Q: The target is the iron transporter FeoC from Vibrio astriarenae.

Target sequence: MIVSQLYEYICQQGTMSQAQLAQHFGVSADGIDAMLDIWIQKGKLSRLLDTNPITKKQSVRYAVTKDDGLSVTVTM

Starting nanobody: QVQLVESGGGLVQAGGSLRLSCAASGSVSDNSITGWYRQAPGKQRELVATINYYGNTRYADSVKGRFTISRDNAKNTVYLQMNSLKPEDTAVYYCRHLQRGYREIYQYWGQGTQVTVSS

Co-folded model of the target and the binder:
Amino acid sequence: MIVSQLYEYICQQGTMSQAQLAQHFGVSADGIDAMLDIWIQKGKLSRLLDTNPITKKQSVRYAVTKDDGLSVTVTM
Amino acid sequence: QVQLVESGGGLVQAGGSLRLSCAASGSVSDNSITGWYRQAPGKQRELVATINYYGNTRYADSVKGRFTISRDNAKNTVYLQMNSLKPEDTAVYYCRHLQRGYREIYQYWGQGTQVTVSS
Repeated sequence: MIVSQLYEYICQQGTMSQAQLAQHFGVSADGIDAMLDIWIQKGKLSRLLDTNPITKKQSVRYAVTKDDGLSVTVTM
Repeated sequence: QVQLVESGGGLVQAGGSLRLSCAASGSVSDNSITGWYRQAPGKQRELVATINYYGNTRYADSVKGRFTISRDNAKNTVYLQMNSLKPEDTAVYYCRHLQRGYREIYQYWGQGTQVTVSS
């Protein structure tokens, strides 16, 4: 199923932006977020919200959730 | 939303000291990690030190024994005390704050503060 394939792809690639996933799977950004919400609710993925310090715009990425909560390696 | 303001950079002679401050405003969470990263010209941004809300710290090997990260939770401010500075420490220093919300992890960066160490 595409929902499981999406999760497995993030596991293989690491942190992925919403736009990268939408392009790779041929699905809208809203569709990506809706499908990944299942894994986020189960605690297997985290939704990362990055705020640009100059423009104040947020962007969305997804990463596999680690057992220790926050990880310094999740983002860059 | 959280906003970060770095300060305390400047020009200093080798062997000298500086203290950097990262003041956070807004909705700061106790489920958080704050740290300092640095980027020298032509190099990638690298981790210097981190501190969680409860005071647990981590340091890059290159700064152990010379730099100390600390925090003042009443002021929502994280400090980096930099002693025995070397020319290799010259970089723009960035504050990074991560915190966990309900289903999200929020990442914030400051705009950076320049540290220049002359020989």

A: All structures and outcomes here are computed predictions, not measurements.

Q: Round one makes N31V and R96D, numbering sequentially along each chain. Binder N31, in CDR1, grazes target L70, while R96, in CDR3, hydrogen-bonds to target T75 and the V72 backbone. Would the pair be an upgrade?

A: No, a predicted downgrade, with no reliable pose. Short, acidic aspartate probably cannot replace arginine's hydrogen bonds, though either replacement could be responsible.

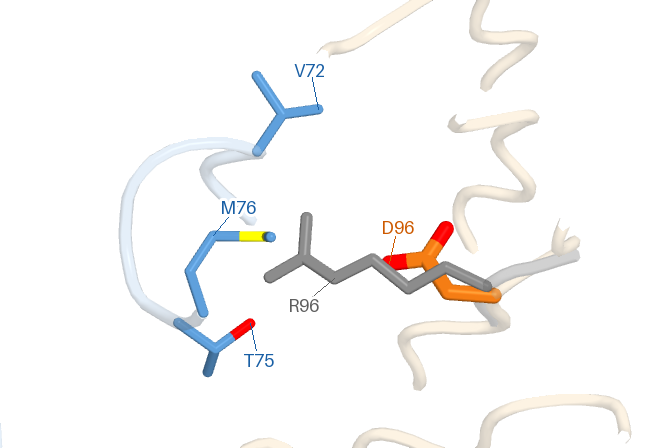
R96D overlaid on the earlier pose near target V72, T75 and M76, with the old side chain gray, the new one orange and target residues blue. Only one of the repeated predictions is pictured each time, with dashes for its possible hydrogen bonds; the discussion ignores those that don't recur across predictions.

Q: Round two is Q107E in CDR3. The glutamine pairs its backbone with target L49 and T51 and hydrogen-bonds to D50 and T75. Would this be expected to raise or lower binding?

A: Lower it, according to the prediction. No convincing pose emerges. Glutamate has nearly the same shape, so its negative charge beside target D50 is the likely problem.

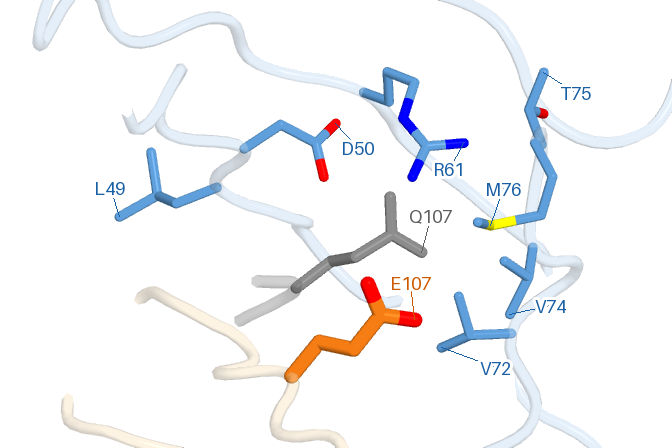
Q107E with target L49, D50, R61 and T75.

Q: In CDR1, S32 only brushes target L70. What consequence does S32I have?

A: Predicted binding becomes weaker, and the binder's placement is uncertain. So slight a contact explains little, but a larger, nonpolar side chain may disturb the loop.

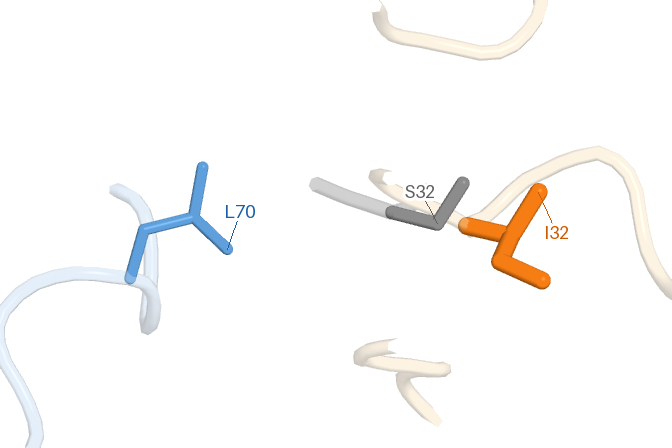
S32I beside target L70.

Q: Does S32W, at that same serine near target L70, make the binder less effective?

A: Yes, less effective in the prediction, again without a dependable pose. Tryptophan also adds bulk and removes the hydroxyl, so it may trouble the loop in the same way.

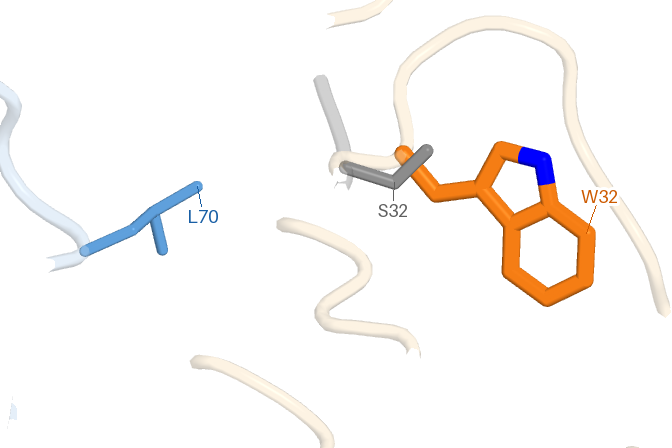
S32W beside target L70.

Q: Suppose Y106N and Q107N go into CDR3 together. Binder Y106 rests against target L49, and Q107 bonds to target L49, D50, T51 and T75. Would that be an upgrade?

A: Yes, a large predicted upgrade, and both carry forward. N106 hardly reaches target L49. N107 keeps the backbone pairing and the bond to target D50 but lets go of T75. Elsewhere, binder I33, Y37 and T50 pick up target V74, while some contacts with target V72 and M76 disappear. A shorter neutral amide at 107 may let the interface settle differently, but neither replacement can be credited alone.

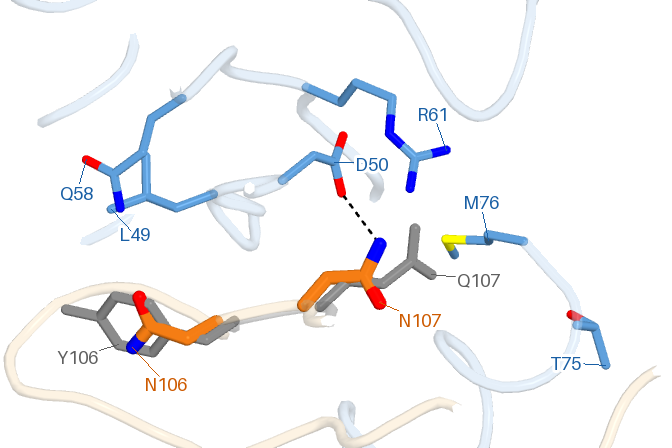
Y106N and Q107N with target L49, D50 and T75.

Q: In CDR3, R100 now forms a salt bridge with target D68 and hydrogen-bonds to its backbone. Relative to the best design so far, would R100P raise or lower predicted binding?

A: Lower it sharply, most likely, and the modelled pose is unresolved. Proline can make neither interaction, and its ring may also distort the loop.

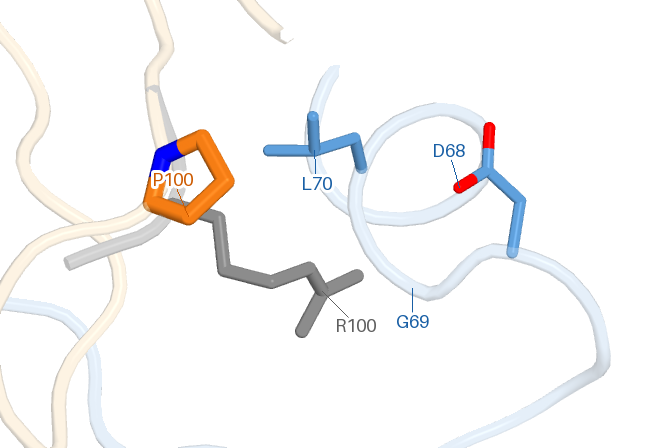
R100P overlaid on the earlier pose near target D68, G69 and L70.

Q: Round seven combines I33P and R100L. In CDR1, I33 lies against target L70 and V74, while R100 holds target D68. What is the consequence?

A: Computed binding becomes much weaker, with no trustworthy pose. Leucine cannot form the salt bridge, and proline may bend CDR1 away from its hydrophobic partners. Their shares of the loss cannot be separated.

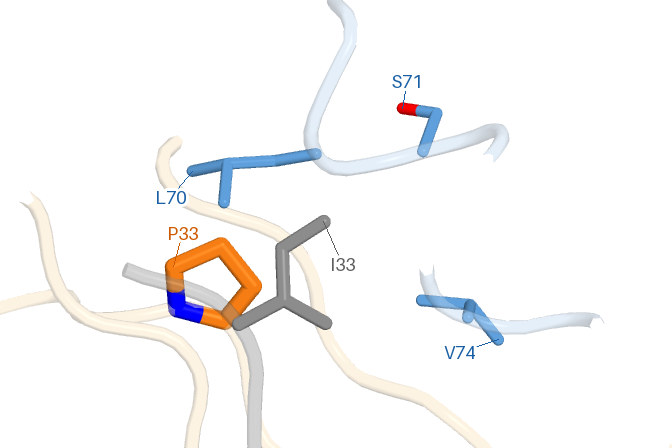
I33P overlaid on the earlier pose near target L70, S71 and V74.

Q: E104, in CDR3, leans on target R47 and L49. Does E104Y make the binder less effective?

A: No, it is predicted to be more effective, and this becomes the best design so far. Tyrosine keeps both contacts and adds target V60, probably because a ring covers this largely nonpolar patch better than a carboxylate. Binder Q1 gains a hydrogen bond to target Q58, and binder R103 forms a salt bridge with target D33, though it also nears the like-charged R47. The contacts gained earlier with target V74 are lost.

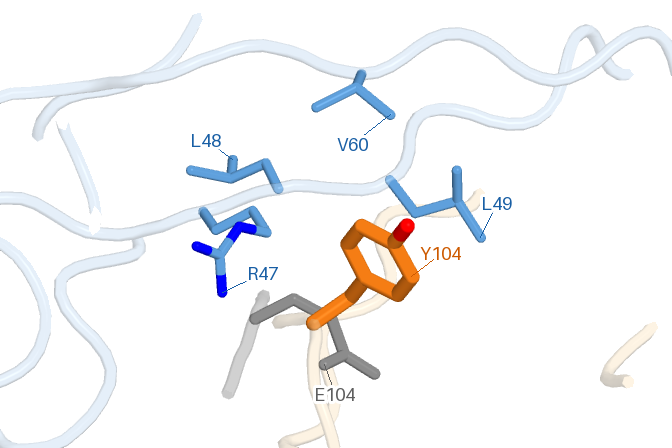
E104Y with target R47, L49 and V60.

Q: Suppose Y104R and I105Y come next. Y104 covers that patch, and its CDR3 neighbor I105 pairs its backbone with target R47 and L49 and touches L70. Is that an upgrade?

A: No, a large predicted downgrade that leaves the pose in doubt. Arginine may be repelled by target R47, and tyrosine may crowd the paired backbones. Either or both could matter.

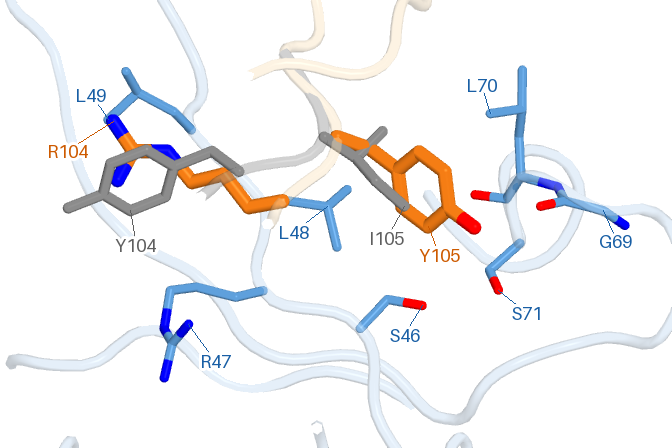
Y104R and I105Y overlaid on the earlier pose near target R47, L49 and L70.

Q: In the best design so far, binder R100 only skims target L70. Would R100I be expected to raise or lower binding?

A: It is predicted to lower it greatly, with no clear placement on the target. That faint contact does not explain the loss. Since every variant lacking this arginine fares badly, it may support CDR3's shape or supply a useful charge.

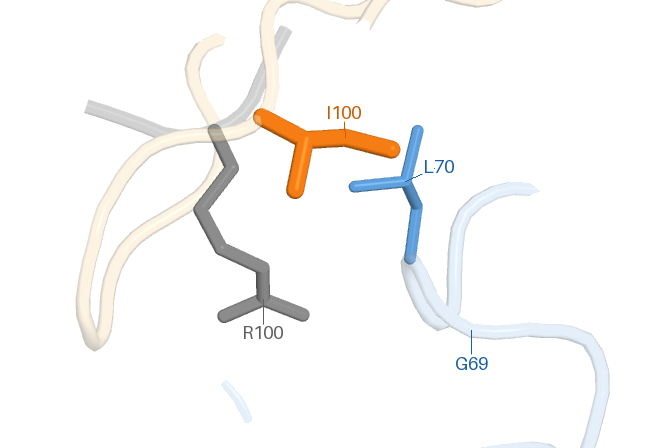
R100I overlaid on the earlier pose near target G69 and L70.

Q: L98, in CDR3, sits against target V72. What does L98I do to predicted binding?

A: Essentially nothing, so leucine stays. Isoleucine touches target V72 too, as might be expected from its similar size and hydrophobicity.

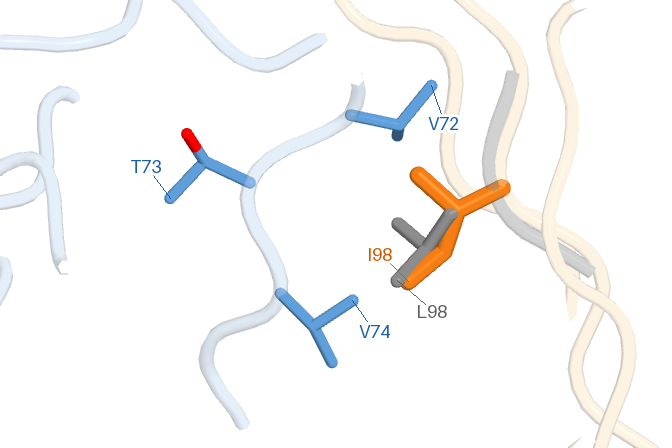
L98I with target V72, T73 and V74.

Q: Binder I105 still pairs with the target backbone at R47 and L49 and contacts L70. Does I105D make the binder less effective?

A: Yes, far less effective as modelled. Aspartate keeps the pairing and adds a hydrogen bond to target S46, but loses L70. Binder R103 gains a backbone hydrogen bond with target R47, and binder Q1 releases target Q58. Placing a charge in fairly nonpolar surroundings probably costs more than the new bonds return.

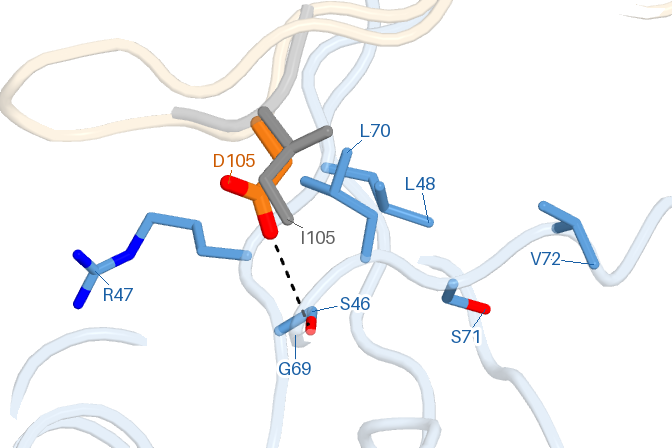
I105D with target S46, R47, L48 and L70.

Q: Binder S32 now has no consistent contact with the target. Would S32T be an upgrade?

A: Yes, a predicted upgrade, and it is kept. Threonine makes no lasting contact either, but binder I33, Y37 and T50 all engage target T73, while I33 leaves target L70 and Q1 leaves target Q58. The effect looks indirect. Threonine stays small and keeps the hydroxyl, which may steady CDR1 where isoleucine and tryptophan do not, although those two are judged on the starting design.

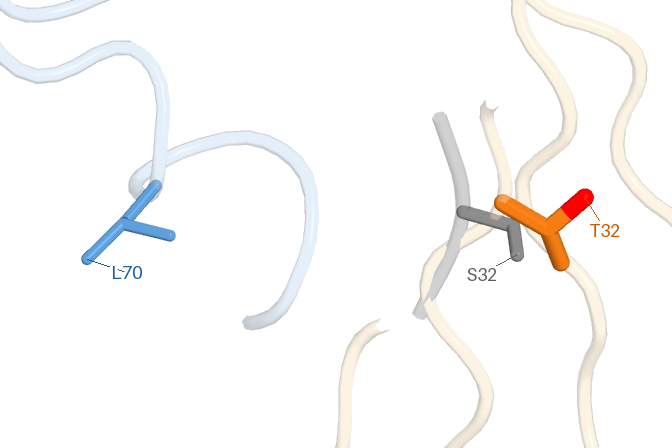
S32T with target L70.

Q: Binder L98 now nestles against target V72 and T73. Relative to the best design so far, would L98F raise or lower predicted binding?

A: Lower it substantially, as modelled. Phenylalanine touches the same residues, and binder N107 gains packing against target D50, but binder T50 loses target T73. With isoleucine tolerated here, the ring is plausibly too bulky.

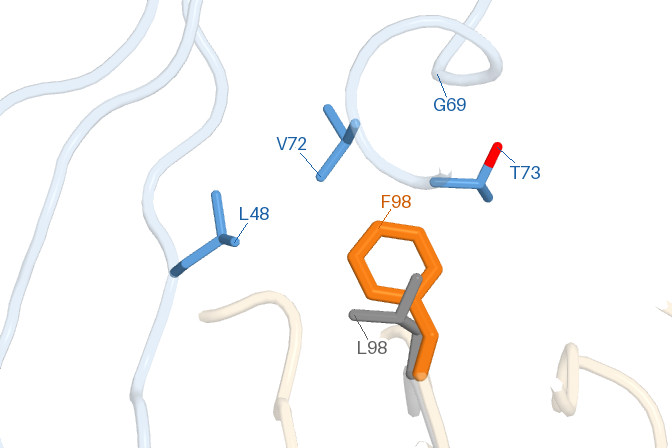
L98F with target L48, V72 and T73.

Q: Binder R96 hydrogen-bonds to the target backbone at V72, T73 and T75, while sitting near the positive target R61. What consequence does R96I have?

A: Predicted binding becomes weaker. Isoleucine touches target V74, and the pose shifts. Binder I33 and I105 move onto target L70 and binder W109 onto target D50, while I33 and Y37 lose target T73 and Y37 also loses target M76. Arginine's hydrogen bonds seem to outweigh the nearby repulsion, which also fits the round containing R96D.

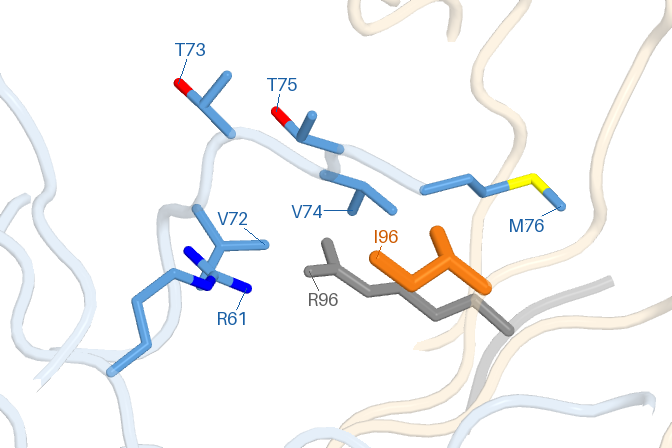
R96I with target R61, V72, T73, V74 and T75.

Q: Binder I105 now contacts the target only through backbone pairing with R47 and L49. Does I105Y alone make the binder less effective?

A: Yes, much less effective by prediction. The pairing survives, and tyrosine reaches target S46 and V72. However, binder T50 loses target T73, and binder R103 switches its salt bridge from target D33 to D37. The ring may nudge the surrounding interface out of place despite its added contacts.

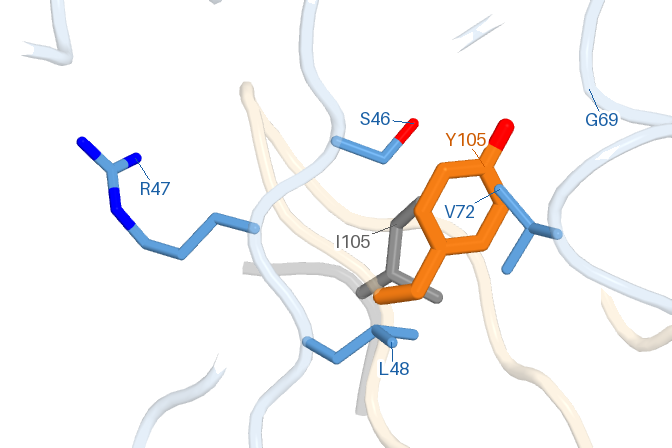
I105Y with target S46, R47 and V72.

Q: Which design comes out best overall?

A: The one carrying S32T, E104Y, Y106N and Q107N, which is predicted to bind far better than the start.

Its sequence: QVQLVESGGGLVQAGGSLRLSCAASGSVSDNTITGWYRQAPGKQRELVATINYYGNTRYADSVKGRFTISRDNAKNTVYLQMNSLKPEDTAVYYCRHLQRGYRYINNYWGQGTQVTVSS

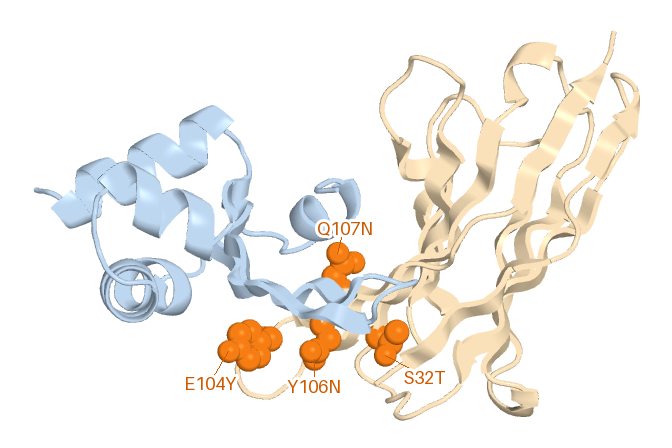
The final complex, with the target pale blue, the binder pale orange and the side chains from S32T, E104Y, Y106N and Q107N as orange spheres.

Q: What does this target want from a binder?

A: The predictions favor two grips. In one, binder positions 105 and 107 pair their backbones with the target strand at R47, L49 and T51. Here they favor tyrosine at binder 104 over target R47, L49 and V60, isoleucine at 105, and asparagines together at 106 and 107, the latter bonding to target D50.

The other holds the target's C-terminal stretch. Arginine at binder 96 bonds to its backbone, a medium aliphatic side chain at 98 meets target V72, and binder I33, Y37 and T50 gather around target T73. Framework residues Y37, R45 and W109 cradle target M76. Arginine at binder 100 and threonine at 32 are favored despite little direct contact.

The predictions disfavor acidic side chains at binder 105 and 107, aromatic rings at 98 and 105, bulky hydrophobic residues at 32, and giving up the arginine at 96 or 100.